# Minibinder interface with endoribonuclease YbeY

Target, endoribonuclease YbeY from the Patescibacteria group (possibly a single domain of it): MFKVEVNYQVKVKRLPQGLFKNAGRKLVKFLKLKKSFNLSVALVSPQAIRRLNKKYRGQDQVTDVLSFAKVNEIVICYQQAKKQAQERRQTVQKEMSFLFIHGFLHLLGYDDRTASGASKMNEITRRVTE

Starting binder, 94 residues: MPKLTPEDLARDPVGSVREFLKYGIRQGRPEEAGLEALSKVEAVQAELERQGAPESAQRRIRNAKQIVKTAIILKVDSEAELDALIAEEAANAR

The site on the target spanned strand residues (K3, E5, N7, S40, F68 and E73), a loop carrying K70 and V71, and a helix carrying L52, K55 and Y56. The starting binder met it mainly with helix 4, whose polar residues R62, K65, Q66 and K69 faced the strands and whose far end reached the target helix. Binder helix 3 added salt bridges from E31 to target K70 and from E49 to target K3.

All structures here were computer models, and every effect on binding was predicted by scoring them, with nothing measured. Each variant was compared with the parent sequence, meaning the best design up to that point.

## Helix 4 at target L52 and F68

With I73W, computed binding went down sharply. Binder I73, in helix 4, had packed against target L52, F68, V71 and E73, while its backbone hydrogen-bonded to target Y56. The tryptophan variant could not be placed on the target with confidence, so its contacts were unknown. The rigid double ring was probably too bulky for this largely nonpolar patch.

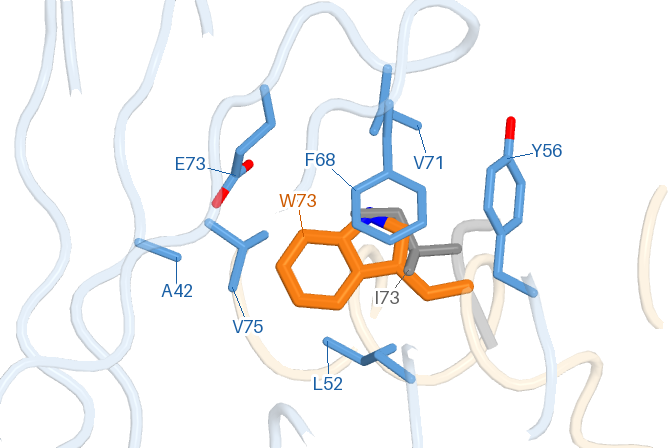
I73W, with the old side chain in gray, the new one in orange and target residues, including L52, Y56, F68 and V71, in blue. Each close-up shows one of several predicted models, with close polar atoms joined by dashes; the description keeps to bonds found in a majority of the models.

I73A also sent computed binding far down, and again no reliable complex emerged. Alanine suits a helix well, but its methyl group cannot cover the surface that isoleucine did. Losses with both a larger and a smaller residue suggested that the patch needed a closely fitting side chain. Neither mutation was kept.

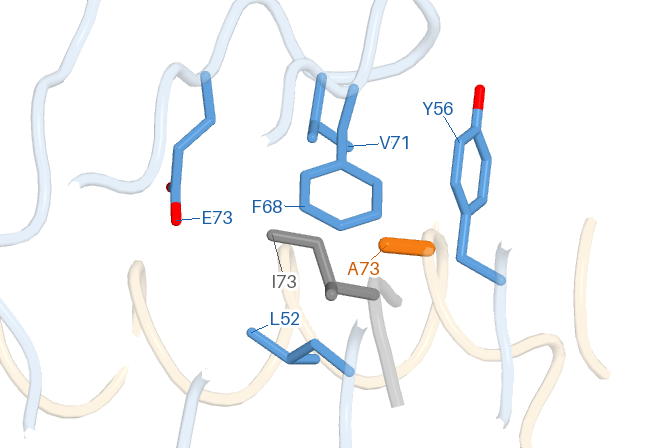
I73A beside target L52, Y56, F68, V71 and E73.

## Helices 4 and 5 along the target's strands and loops

Computed binding went up with E89Q, which entered the parent sequence. In binder helix 5, the glutamate had only grazed target Q9, and the glutamine grazed N7 and Q9. The mutation removed a negative charge while keeping the side chain's length, and a neutral amide may have sat more easily beside the target's amides. Such faint contacts did not establish the cause.

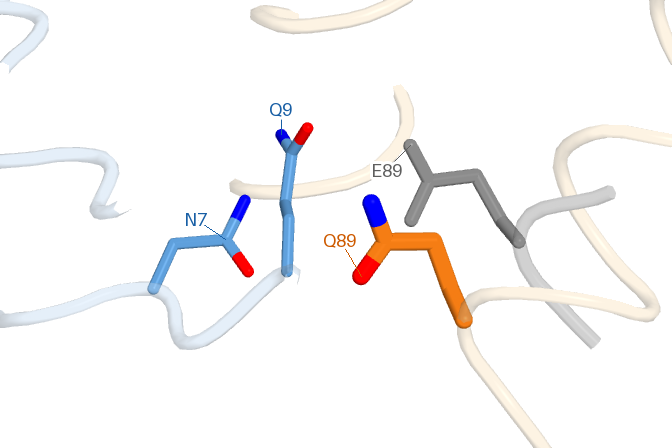
E89Q near target N7 and Q9.

I67V left computed binding about the same and was not adopted. Neither isoleucine nor valine at this helix 4 position had a lasting contact with the target. Elsewhere, binder N92 came to pack against target Q9 and hydrogen-bond to its backbone, with no net benefit.

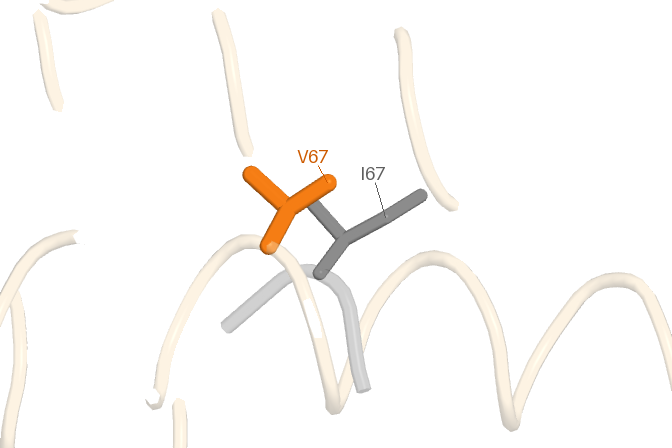
I67V, with no target residue near enough to be drawn.

For I72V, computed binding went up, and the parent sequence now carried E89Q+I72V. Both the old and the new side chain in helix 4 rested against target V71. Valine kept the branched, nonpolar character that suits such a partner while being one carbon smaller. It may have fitted more comfortably, although the unchanged contact did not explain the gain.

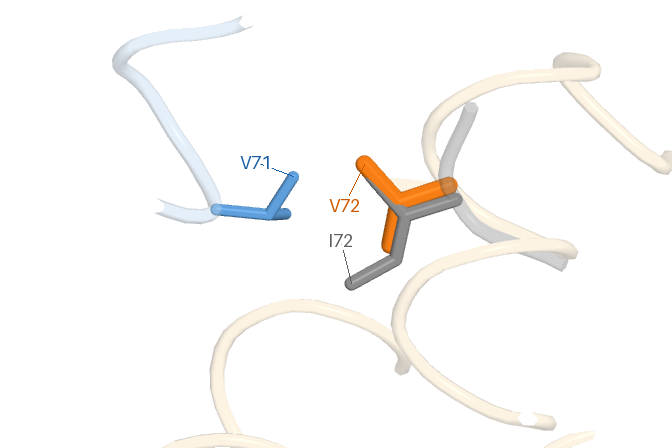
I72V against target V71.

Q66F brought computed binding down and was dropped. The helix 4 glutamine had lain against target N7, and phenylalanine touched both N7 and Q9. Binder K69 also gained packing on target E73, binder L74 gained packing on target R51 and L52, and binder E49 was no longer close to the like-charged target E5. These apparently helpful changes were not enough, perhaps because a ring with no hydrogen-bonding groups was a poor neighbour for the target's amides.

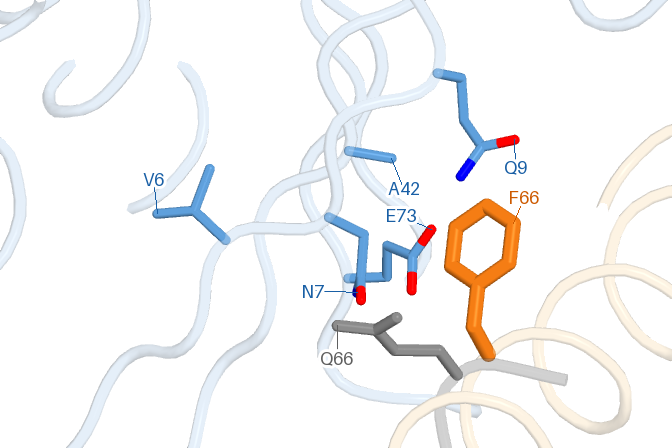
Q66F among target V6, N7, Q9, A42 and E73.

When I73A was tried on the updated parent sequence, computed binding again went down steeply. The isoleucine had still been packed against target L52, F68, V71 and E73, and without it the model found no dependable arrangement. E89Q+I72V evidently could not make up for the missing side chain, and I73 stayed.

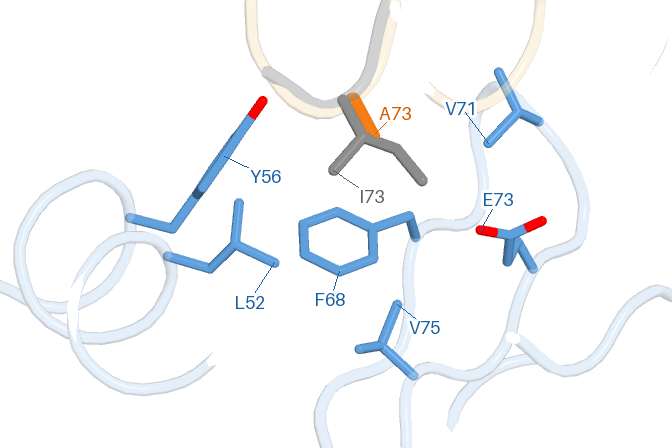
I73A laid onto the earlier design's pose, with target L52, Y56, F68, V71, E73 and V75.

## The end of helix 4 and the target helix

K75Q made little difference to computed binding, so the parent sequence kept its lysine. Binder K75, in the loop after helix 4, had packed against target Y56. Glutamine preserved that packing, reached target K55 as well and formed a hydrogen bond to Y56. The positive charge therefore seemed dispensable, though the added contacts brought no gain.

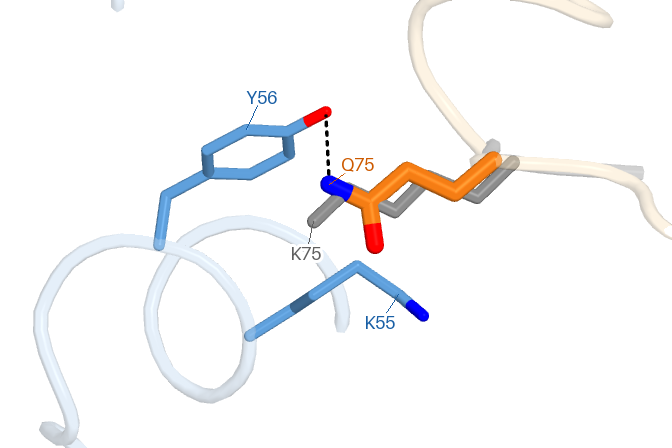
K75Q next to target K55 and Y56.

Computed binding went down with K75Y, which was not retained. The tyrosine lay against target K55 and no longer touched Y56. Elsewhere, binder T70 gained a hydrogen bond to target Q9, and binder L74 gained packing on target L52. Losing Y56 may have outweighed these additions, with the stiff ring less able than lysine or glutamine to settle beside it.

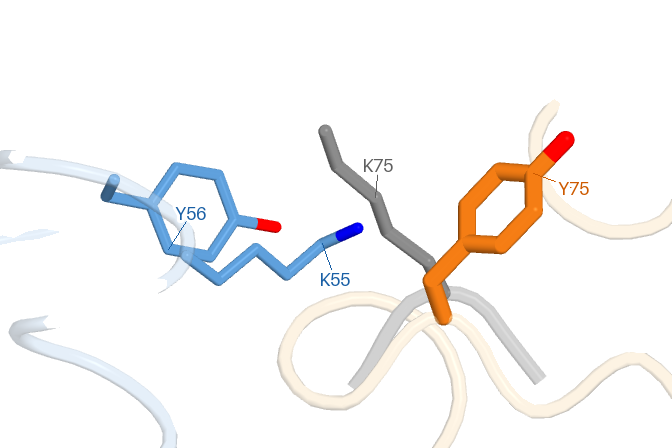
K75Y with target K55 and Y56.

With K75T, computed binding held roughly steady, and lysine again remained. Threonine replaced the packing on target Y56 with hydrogen bonds to K55 and Y56. Among the residues tried here, those that stayed in touch with Y56 performed alike, which suggested that either packing or hydrogen bonding could serve.

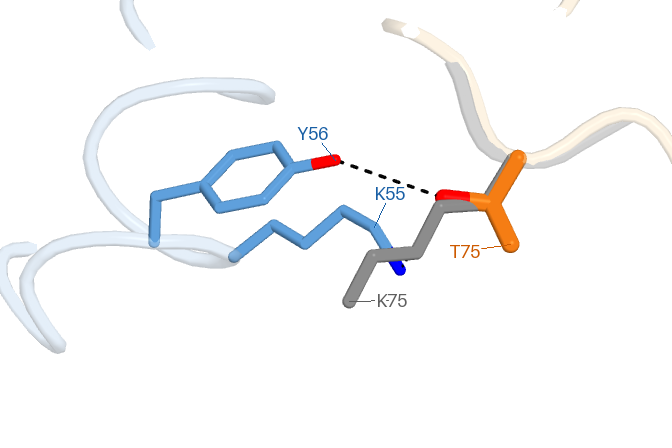
K75T beside target K55 and Y56.

L74Y made computed binding go up, giving a parent sequence with E89Q+I72V+L74Y. Near the end of helix 4, the leucine's steady contact had been a backbone hydrogen bond to target K55. Tyrosine gave that up and packed against target R51 and L52, while binder T70 gained a hydrogen bond to target Q9. An aromatic ring can lie along an arginine side chain and also cover a leucine, which plausibly accounted for the gain.

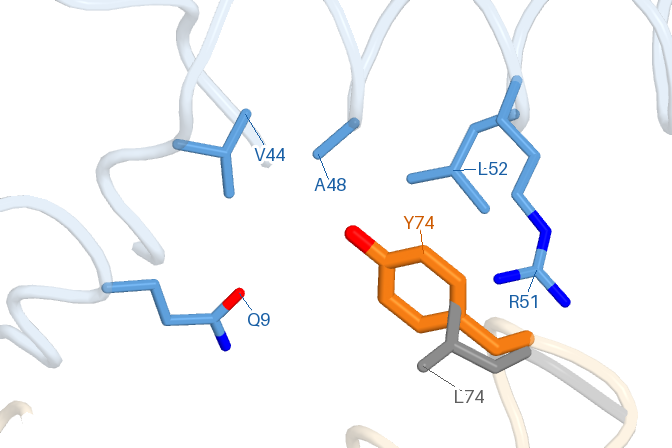
L74Y with target Q9, V44, A48, R51 and L52.

Y74D took computed binding down, and the tyrosine was kept. Aspartate restored the backbone hydrogen bond to target K55, but the packing on R51 and L52 disappeared, as did the bond from binder T70 to target Q9. Although R51 and K55 are positively charged, the short acidic side chain formed no salt bridge with them. This part of the target seemed to reward surface coverage more than an opposite charge.

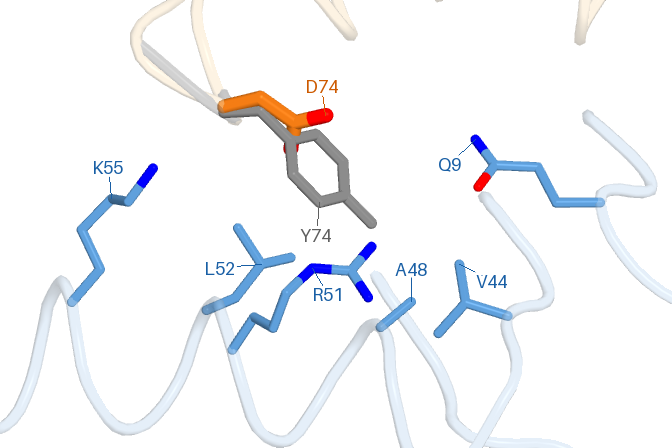
Y74D with target Q9, V44, A48, R51, L52 and K55.

## Contacts from helices 5, 3 and 4

Computed binding was essentially unchanged by A91D, which was left out. Both alanine and aspartate at this helix 5 position only brushed target K11. A negative charge near a lysine can help, but an exposed pair that seldom meets probably contributes little.

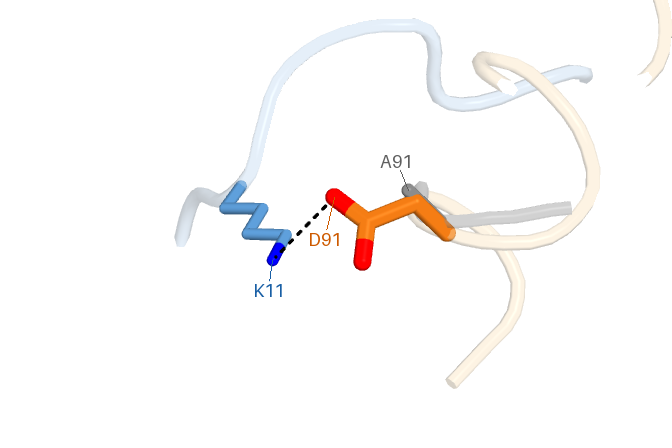
A91D near target K11.

Q89N likewise left computed binding level, and glutamine stayed in the parent sequence. The shorter asparagine lost the faint contacts with target N7 and Q9 at no evident cost. This hinted that the earlier gain from E89Q had come from removing the charge more than from touching the target.

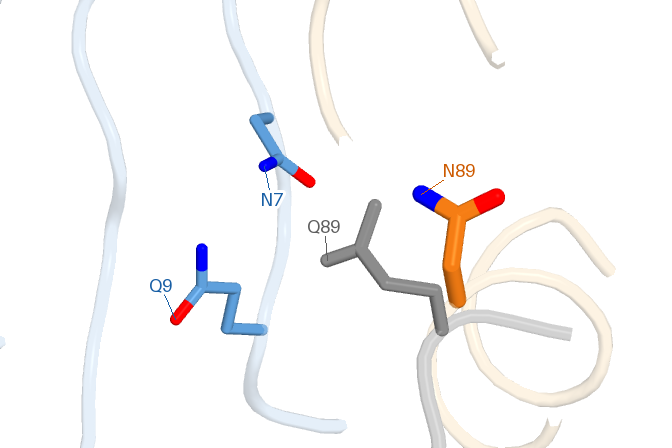
Q89N with target N7 and Q9.

After L35M, computed binding stayed about where it was, and the mutation was not carried forward. The leucine in binder helix 3 had skimmed target K70 and V71, whereas methionine packed against K70. A flexible nonpolar side chain can follow the hydrocarbon stem of a lysine, but firming up this contact gave no clear advantage.

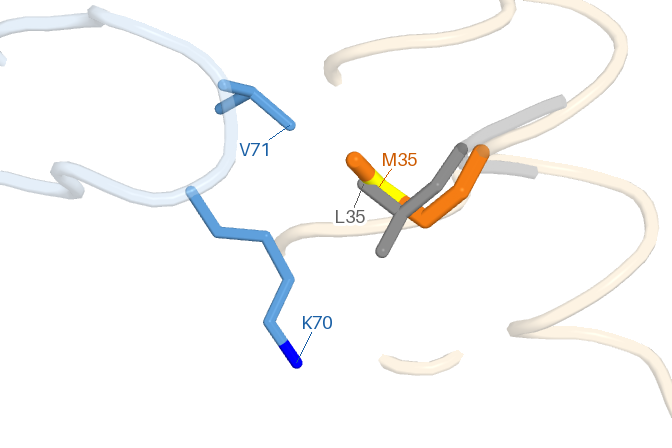
L35M beside target K70 and V71.

R94E produced no real shift in computed binding and was not kept. Arginine and glutamate at the binder's C-terminus each made only glancing contact with target K11. Even reversing the charge had little effect, consistent with a chain end too loosely engaged to form a stable ion pair.

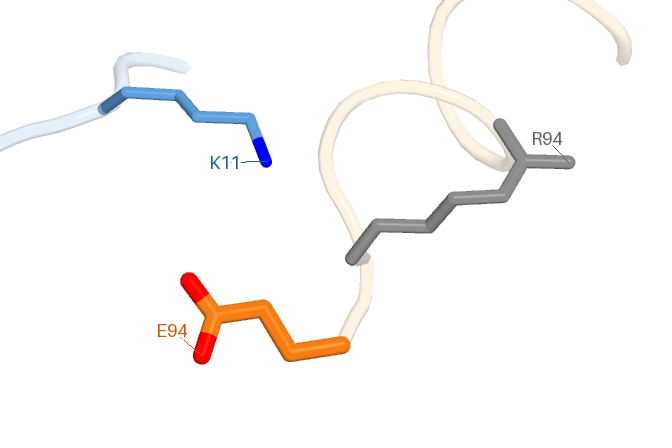
R94E near target K11.

With I73Y, computed binding went down, so isoleucine was retained. Tyrosine kept the packing on target L52, F68 and E73 and the backbone hydrogen bond to Y56. It lost target V71, reached target V75 and added a hydrogen bond to target E73. The loss was milder than with tryptophan or alanine, though those had been tried on earlier parent sequences. The ring apparently could be accommodated but matched the patch less well than a branched aliphatic side chain.

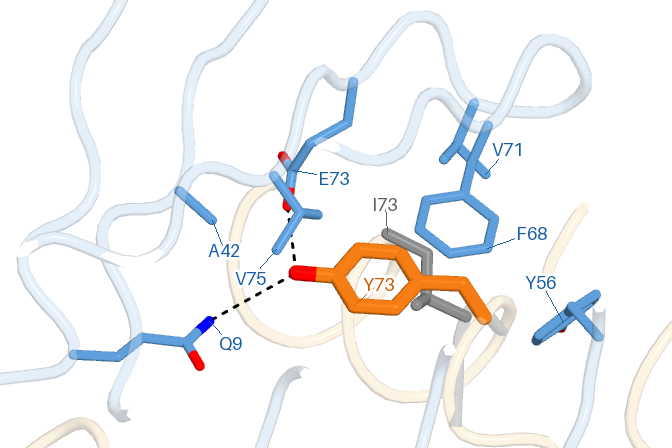
I73Y with target Q9, A42, Y56, F68, V71, E73 and V75.

## The resulting interface

The best design carried I72V+L74Y+E89Q. Its computed binding was far above that of the starting binder, and its interface was predicted with confidence.

Final binder: MPKLTPEDLARDPVGSVREFLKYGIRQGRPEEAGLEALSKVEAVQAELERQGAPESAQRRIRNAKQIVKTAVIYKVDSEAELDALIAEQAANAR

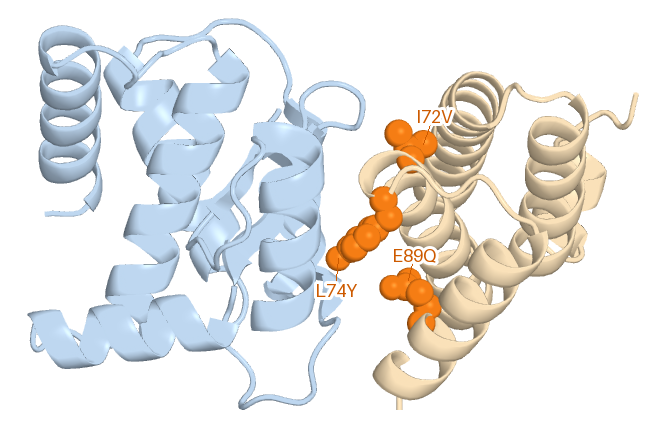
The whole final complex, with the target in pale blue, the binder in pale orange and the side chains that differ from the start as orange spheres.

In this model, binder helix 4 carried most of the interface. Its K65 formed a salt bridge with target E5, K69 hydrogen-bonded to target S40 and the V71 backbone, and T70 hydrogen-bonded to target Q9. Binder E31, E49 and E81 paired with target K70, K3 and R51, respectively. None of these binder residues was mutated, so their individual importance remained untested.

Above all, the predictions favored a branched nonpolar side chain of isoleucine's size at binder position 73, against target L52, F68 and V71. On either side of it, they favored valine at 72 against target V71 and tyrosine at 74 across target R51 and L52. They also favored a polar side chain at 66 beside target N7, a neutral amide at 89, and lysine, glutamine or threonine at 75 in contact with target Y56. They argued against alanine or large rings at 73, phenylalanine at 66, aspartate at 74 and tyrosine at 75, and showed no benefit from adding negative charge near target K11.